# Side-chain replacements in a minibinder against a Paramecium repeat protein

The target was a tetratricopeptide repeat protein from Paramecium.

Target sequence: MIGKYNDAIIWADKALTRNSKHVNLLYSKADSLKMLGNYNDAIMWADKALMIDQKHVNSLFTKGDSLRMLRQYHEALKLLEQALNFDPNNVFSLYTKGACLQQLSNYSEAIVYYNKAILINPNFQLSKYQKTECEKQLNKKWWWQK

Starting binder sequence: MLTKDEKERIAWGVEAIENGEFFPAYSFYFDEDVSEEIAKAFRKLRKKYRSKSPEEREELIKEFMQ

Predicted starting complex, target first:
């Protein structure tokens, strides 16, 4: 038992001395896999980064967005809310939360998060496009009620 | 032909890289680990995006997503 705890401490110390660079490499792998459409592998690599740094916002975001692409919207929202708890101004987490809500047909709530993303970074044109798509859905309801 | 999800991924990658909001590894992995169709679309959109004003970028993304 004693040697087991010492080995775990030594391993943890080695991980901490390499932490920032190692976490970013694991995160970069996860995010690239997500961009390739390899969402399950992206989640696995994001989890490796989160094992080292449980508060790593970009890894929480990457896992959440991968879950969204797997159509697991409620699970995705859970991770994105954690990311936003640590960084409320993370534009990608705000956008992706909006995207989850949009897929759940919660268009008014989606617009709130798209507006937050636009306020933080007005150069992120994809948020403006998606907001407009949500507005079209809300305006469809008004149109046919005439 | 690119799917709506593929277009979103491409547009997002371009905006993240060009607006400095994201780790540059996107470009590296995009060039090495994607289909040729996705890689060409990514490079073409990125080149156009980089050369345009913010107003022109908004229209470029709107057109690309359609």
């Amino acid at each position: 038992m004693i040697g087991k705890y010492n080995d775990a401490i030594i391993w943890a110390d080695k991980a901490l001395t390499r932490n920032s660079k190692h976490v970013n490499l694991l995160y970069s792998k996860a995010d690239s896999l997500k961009m390739l459409g390899n969402y399950n592998d992206a989640i696995m690599w994001a989890d490796k980064a989160l094992m080292i740094d449980q508060k790593h916002v970009n890894s929480l975001f990457t896992k959440g967005d991968s879950l969204r692409m797997l159509r697991q919207y409620h699970e995705a929202l859970k991770l994105l809310e954690q990311a936003l708890n640590f960084d409320p101004n993370n534009v990608f987490s705000l956008y992706t939360k909006g995207a989850c809500l949009q897929q759940l047909s919660n268009y008014s709530e989606a617009i709130v998060y798209y507006n937050k993303a636009i306020l933080i970074n007005p150069n992120f044109q994809l948020s403006k496009y998606q907001k407009t798509e949500c507005e079209k859905q809300l305006n469809k309801k008004w149109w046919w009620q005439k | 032909m690119l799917t709506k999800d593929e277009k979103e991924r491409i547009a997002w990658g371009v905006e993240a890289i060009e607006n400095g909001e994201f780790f540059p590894a996107y470009s590296f992995y995009f060039d090495e680990d994607v289909s040729e169709e996705i890689a060409k679309a990514f490079r073409k959109l990125r080149k156009k995006y980089r050369s345009k004003s913010p107003e022109e970028r908004e229209e470029l993304i709107k057109e690309f997503m359609q």

All structures and binding outcomes here were predicted by computation, not measured.

## 1. E8K and Y26R

Predicted binding after E8K and Y26R was far worse than that of the starting design, which remained the reference, the best design so far. Binder Glu8 had formed a salt bridge with target Arg68 and a hydrogen bond with Tyr95, while binder Tyr26 had hydrogen-bonded to target Asp31 and rested against Met35. The variant could not be placed reliably. Repulsion between the new lysine and target Arg68 was plausible, but either replacement could have done the damage.

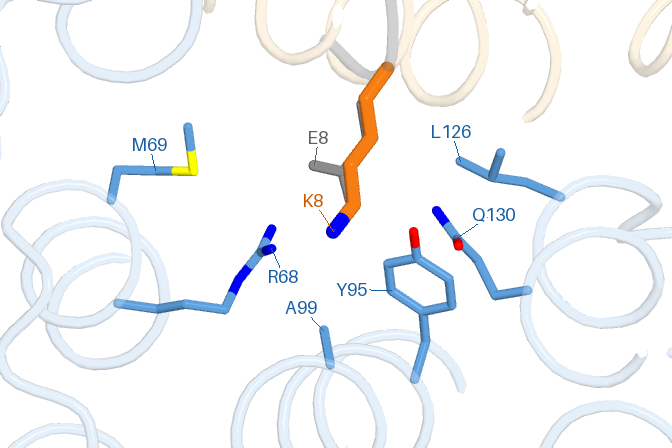
E8K laid onto the earlier pose, with the old side chain gray, the new one orange, and target residues, including Arg68 and Tyr95, blue. Only one of the repeated predictions is pictured each time, with dashes for its possible hydrogen bonds; some don't hold up in repeat predictions, and the text doesn't count them.

## 2. R9N and A16I

Introduced into the reference, R9N and A16I produced a large predicted loss in binding. In the binder's first helix, Arg9 had lain against target Met35, and Ala16 against target Phe92. No dependable pose emerged. Asparagine may have lacked the reach of arginine, or β-branched isoleucine may have fitted its helical site poorly.

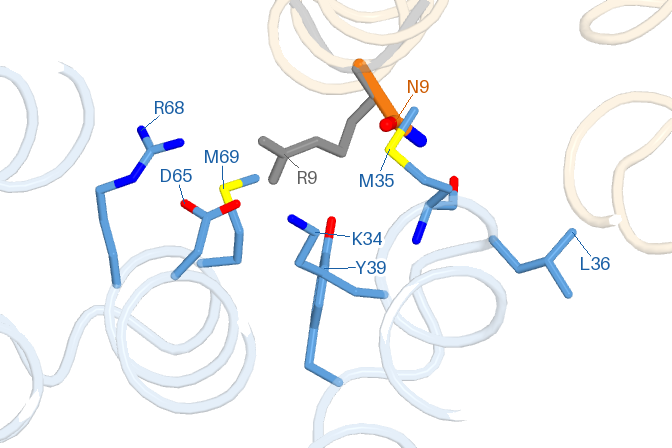
R9N laid onto the earlier pose, near target Met35, Asp65 and Arg68.

## 3. E15P and E21Q

With E15P and E21Q, binding was expected to be poorer. Binder Glu15 had hydrogen-bonded to the target backbone at Gln125 and Leu126, and Glu21, in the following binder loop, had touched target Phe92 and hydrogen-bonded to Asn121. The new arrangement was uncertain. Proline cannot make those side-chain hydrogen bonds and tends to disrupt helices, making it a reasonable suspect, although it was not tested alone.

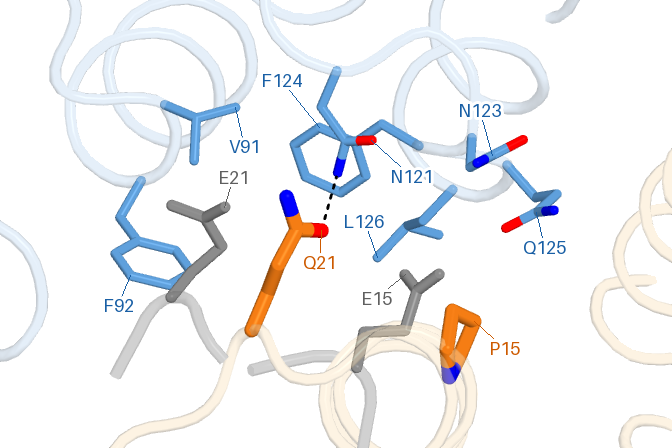
E15P and E21Q with target Phe92, Asn121, Gln125 and Leu126.

## 4. E15A and M65L

E15A and M65L were predicted to weaken binding greatly, and the modeled complex was too uncertain to interpret. Alanine suits a helix, but it removed the carboxylate through which binder Glu15 had held the target backbone. Leucine may also have been a poor substitute for flexible Met65, which had reached from the binder's fourth helix to target Leu126 and Tyr129.

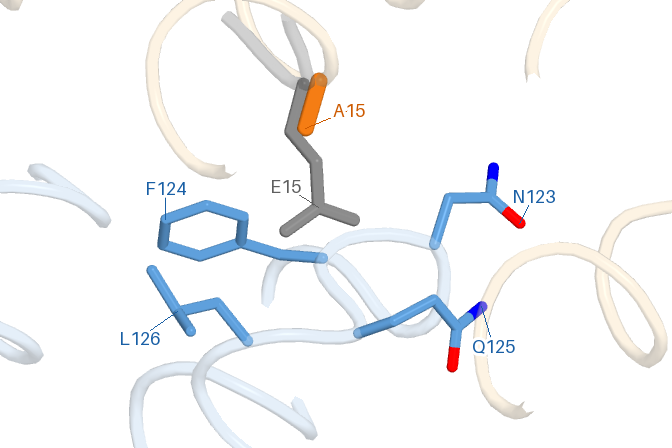
E15A laid onto the earlier pose, beside target Phe124, Gln125 and Leu126.

## 5. E15D and F23L

E15D and F23L, when placed in the reference, shifted predicted binding favorably. Binder Asp15 kept the hydrogen bonds to the backbone of target Gln125 and Leu126, along with the packing against Phe124 and Gln125. Binder residue 23 exchanged target Ser28 for Phe92, a more natural partner for a hydrophobic side chain. Binder Asn19 now touched target Asn123, and binder Tyr49 and Arg57 replaced Glu58 against target Gln125.

A shorter acid may have held the same backbone with less flexibility to lose, though the leucine could equally have contributed. Both replacements were carried forward in the new reference.

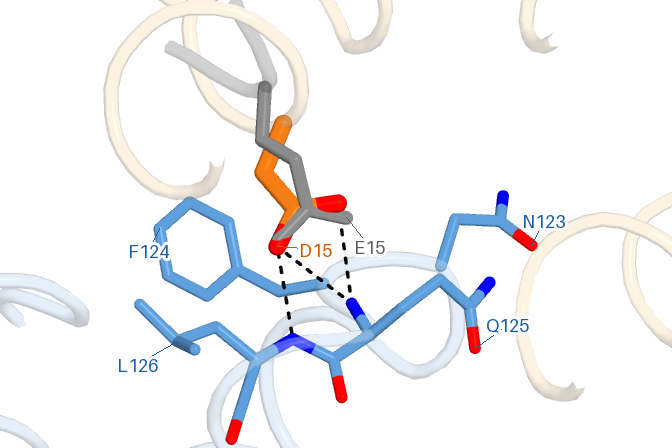
E15D with target Asn123, Phe124, Gln125 and Leu126.

## 6. F28P and Y29I

Modeled binding after F28P and Y29I was on par with that of the reference, which was retained. In the binder's second helix, Phe28 had touched target Ser32, whereas Pro28 found no lasting partner. Binder residue 29 moved from target Met35 to Ser32 and Leu36, and binder Leu23 lost target Phe92. The new contacts may have offset the losses, or these positions may have contributed little.

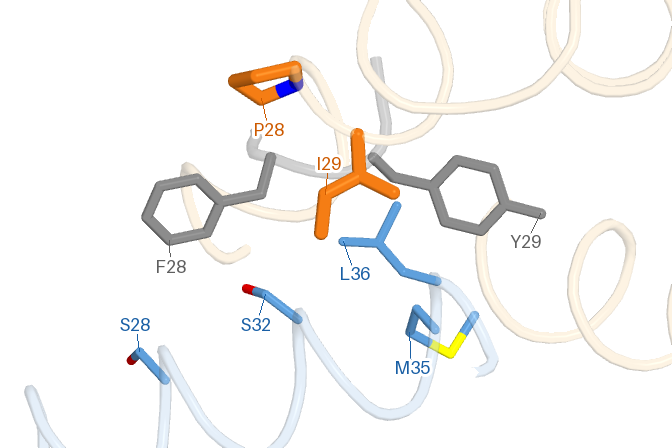
F28P and Y29I near target Ser32, Met35 and Leu36.

## 7. A11G and E21D

Introducing A11G and E21D produced a loss in computed binding. Binder Glu21 had leaned on target Phe92, whereas the shorter Asp21 hydrogen-bonded to target Asn121 and left the ring. This suggested that a polar bond was poor compensation for nonpolar packing here. Binder residue 11 only grazed target Leu126 in either form, but glycine could have loosened the first helix.

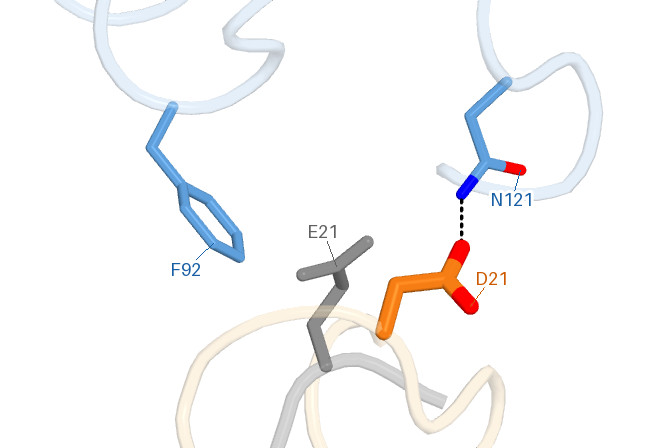
E21D with target Phe92 and Asn121.

## 8. A16W and F28H

With A16W and F28H, binding was expected to be comparable, so neither was kept. Binder Trp16 extended alanine's contact with target Phe92 to Val91 and Phe124. However, binder Trp12 lost target Phe124, and binder Arg9 lost a hydrogen bond to the backbone of target Met35. Binder residue 28 left target Ser32 and merely brushed Lys4. The added bulk may have displaced about as much useful contact as it supplied.

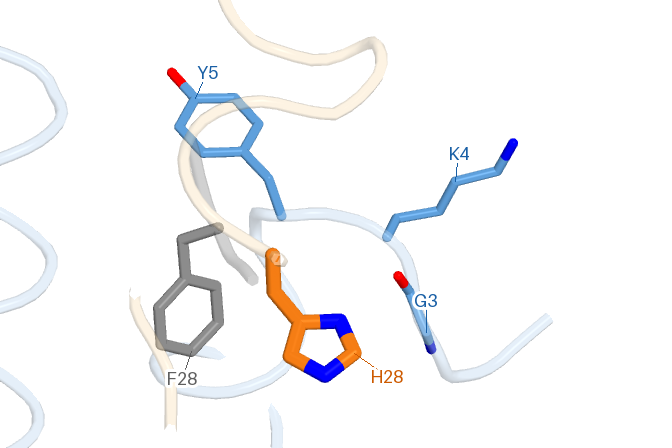
F28H near target Gly3, Lys4 and Tyr5, with the old binder laid onto the new pose.

## 9. G13D and F28M

G13D and F28M were predicted to weaken binding severely. Binder Gly13 had made no persistent target contact, binder Phe28 had touched target Ser32, and the variant had no trustworthy pose, so contacts did not explain the result. Because other designs had tolerated changes at position 28, one possibility was that the first helix could not accommodate a charged side chain at 13.

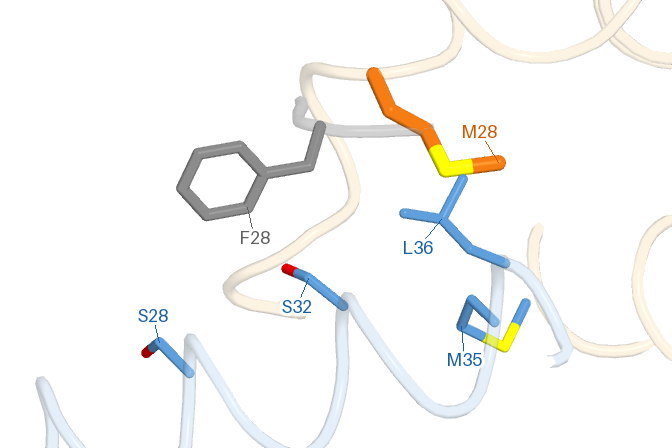
F28M laid onto the earlier pose, near target Ser32, Met35 and Leu36.

## 10. A25S and E58D

Placed in the reference, A25S and E58D shifted modeled binding unfavorably. Binder Ala25 had nestled against target Asp31 and Met35; serine hydrogen-bonded to that aspartate but lost the methionine. Binder Glu58 had lain along target Lys128, while Asp58 scarcely reached target Gln125. Both replacements gave up packing, which the new hydrogen bond apparently did not repay.

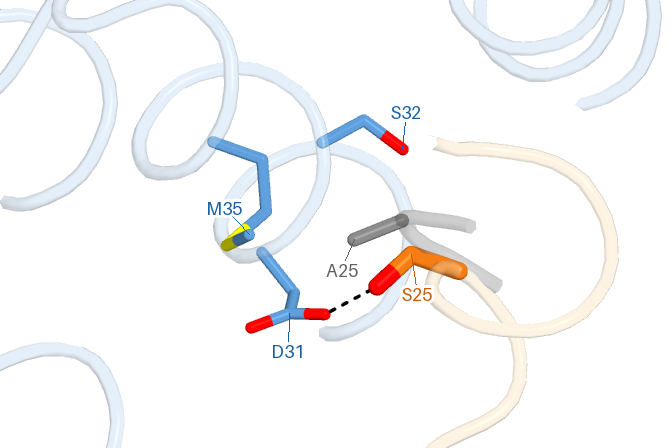
A25S with target Asp31, Ser32 and Met35.

## 11. Y29F and M65Y

Predicted binding after Y29F and M65Y was far worse than that of the reference. Binder Tyr29 had contacted target Met35, and binder Met65 had contacted target Leu126 and Tyr129; their successors could not be located with confidence. A rigid ring may have fitted badly where methionine could bend, although the loss of the hydroxyl at 29 could not be ruled out.

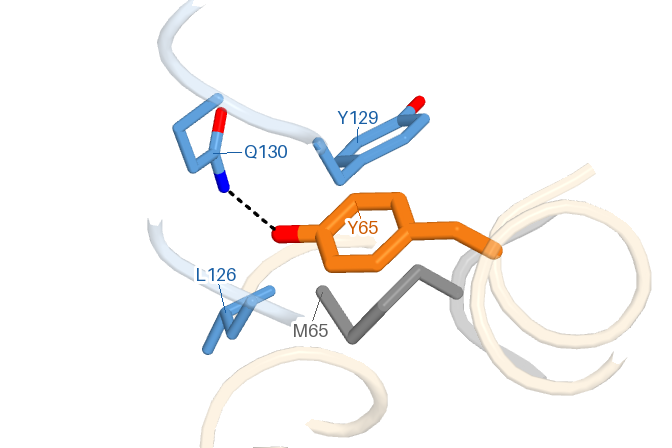
M65Y with target Leu126, Tyr129 and Gln130.

## 12. W12I and E58Q

Introduced into the reference, W12I and E58Q produced a predicted loss in binding. Binder Trp12 had spanned target Met35, Phe61, Phe92, Tyr95, Phe124 and Leu126, of which isoleucine retained only Phe92, Tyr95 and Leu126. Binder Gln58 only skimmed target Gln125 and Lys128, and binder Asp15, Asn19 and Glu21 each lost some packing. Although binder Tyr26 gained target Phe61 and Phe92, this broad hydrophobic patch seemed better served by the large indole ring.

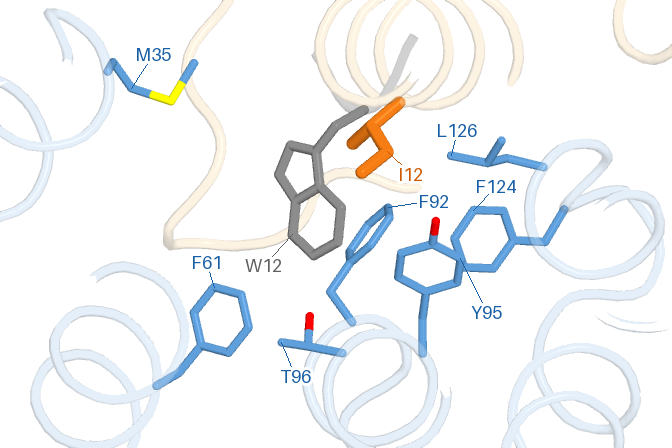
W12I among target Met35, Phe61, Phe92, Tyr95, Phe124 and Leu126.

## 13. E21Y and D31R

With E21Y and D31R, binding was expected to be better. Where binder Glu21 had touched only target Phe92, Tyr21 covered target Val91 and Phe92 and hydrogen-bonded to Asn121. An aromatic ring suits that nonpolar surface, making the tyrosine the likelier contributor. Binder residue 31 had no consistent target contact before or after, though its charge reversal could have acted indirectly. Both replacements entered the reference.

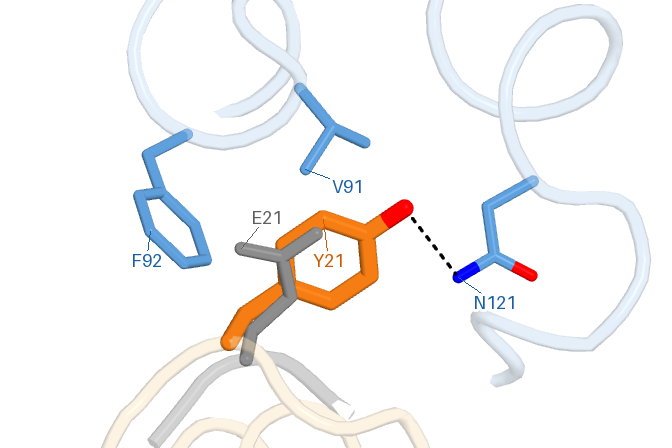
E21Y with target Val91, Phe92 and Asn121.

## 14. A16M and D33E

A16M and D33E were predicted to strengthen binding. Binder Met16 kept alanine's contact with target Phe92 and added Phe124, while binder loop residue 33 stayed against target Leu36. Binder Asn19 gained target Asn121, but binder Tyr49 lost its hydrogen bond to the backbone of target Asn123, and binder Glu58 left target Lys128.

Flexible methionine may have filled the space between the target's rings without crowding binder Trp12, as tryptophan at 16 had appeared to do. Its effect was not isolated, and both replacements were carried forward.

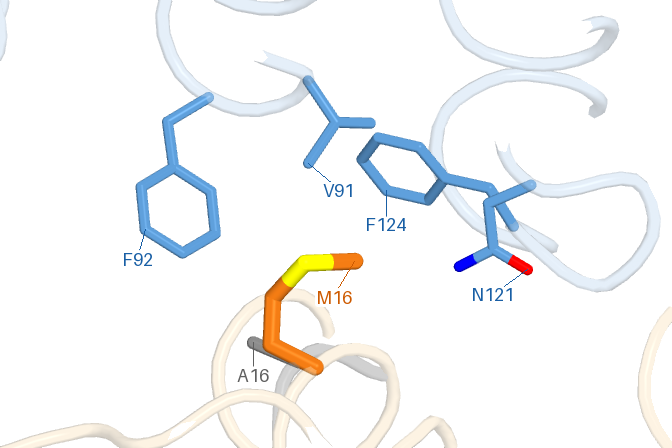
A16M with target Val91, Phe92, Asn121 and Phe124.

## 15. M16L and Y21D

M16L and Y21D, when placed in the reference, shifted predicted binding sharply for the worse. Binder Leu16 retained target Phe92 but no longer reached Phe124. Binder Asp21 hydrogen-bonded to target Asn121 instead of covering Val91 and Phe92, echoing design 7. Binder Ala11, Asn19 and Pro24 also lost contacts. Together, the replacements probably left too much of the target's hydrophobic surface uncovered.

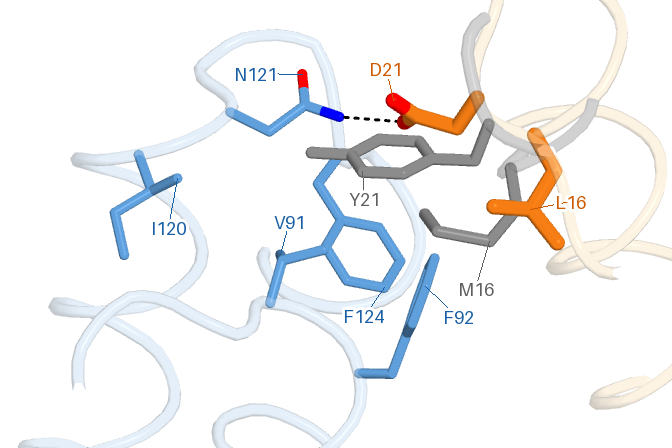
M16L and Y21D with target Val91, Phe92, Asn121 and Phe124.

## 16. D15Y and A25N

Computed binding after D15Y and A25N was worse than that of the reference. The binder shifted on the target, and its Tyr15 met target Phe92, Asn123 and Phe124 and hydrogen-bonded to Asn121. Gone, however, were the aspartate's bonds to the backbone of target Gln125 and Leu126. Binder residue 25 lost target Met35, and binder Met16 lost target Phe124. Every design lacking an acid at 15 had fared worse, suggesting an anchoring role, though each carried a second replacement.

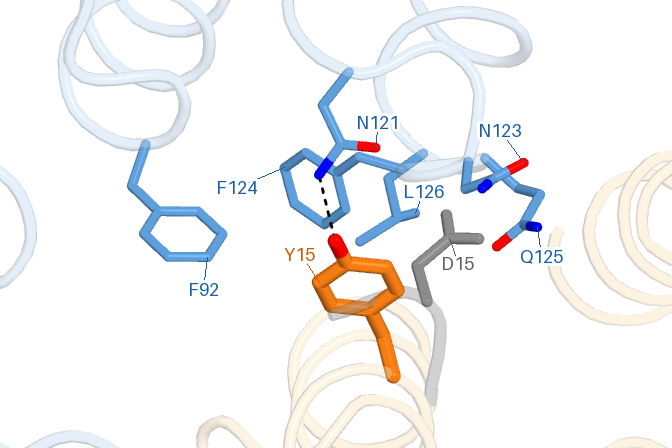
D15Y with target Phe92, Asn121, Phe124, Gln125 and Leu126.

## 17. E8Y and R57N

Introducing E8Y and R57N produced a loss in predicted binding. Binder Tyr8 hydrogen-bonded to target Asp65 and Arg68 and lay against Met69, Tyr95 and Leu126, but gave up glutamate's salt bridge to Arg68 and hydrogen bond to Tyr95. The salt bridge from binder Asp5 to target Arg71 also disappeared, while binder residue 57 stayed on target Gln125. Extra packing apparently did not replace the lost charge pairs.

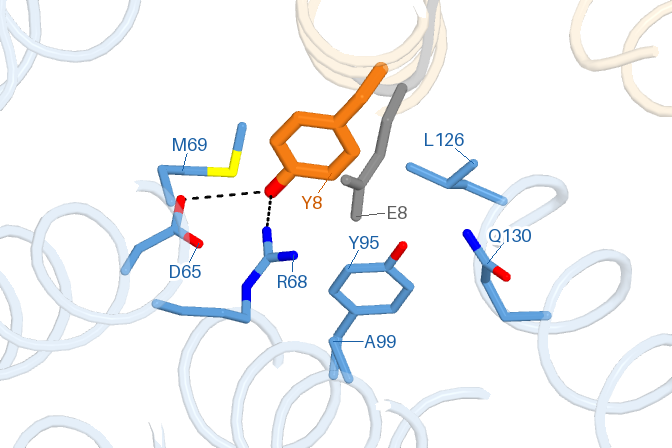
E8Y with target Asp65, Arg68, Met69, Tyr95 and Leu126.

## The best design and what the target favored

Design 14 was the best overall, carrying E15D, A16M, E21Y, F23L, D31R and D33E. Its predicted binding was far better than that of the start, and its interface was modeled with confidence.

Final binder sequence: MLTKDEKERIAWGVDMIENGYFLPAYSFYFREEVSEEIAKAFRKLRKKYRSKSPEEREELIKEFMQ

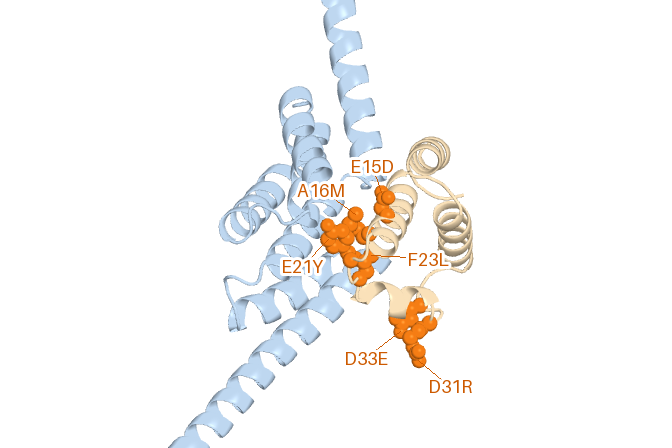
The final complex, with the target pale blue, the binder pale orange, and side chains that differ from the start shown as orange spheres.

Because replacements came in pairs, the preference at each position remained an inference. The predictions favored broad hydrophobic coverage around target Phe92 and Phe124, supplied by a large aromatic at binder position 12, a flexible methionine at 16 and a tyrosine at 21. They also favored flanking acids: binder Glu8 paired with target Arg68, and binder Asp15 holding the backbone of target Gln125 and Leu126. Farther out, they favored a small nonpolar binder residue at 25 against target Met35, and binder Met65 against target Leu126 and Tyr129.

The predictions went against designs that removed either acid, shrank binder Trp12, put aspartate at 13 or 21, made position 25 polar, or exchanged binder Met65 for a branched or aromatic side chain. Across these designs, they favored keeping hydrophobic packing and salt bridges over trading either for a new hydrogen bond.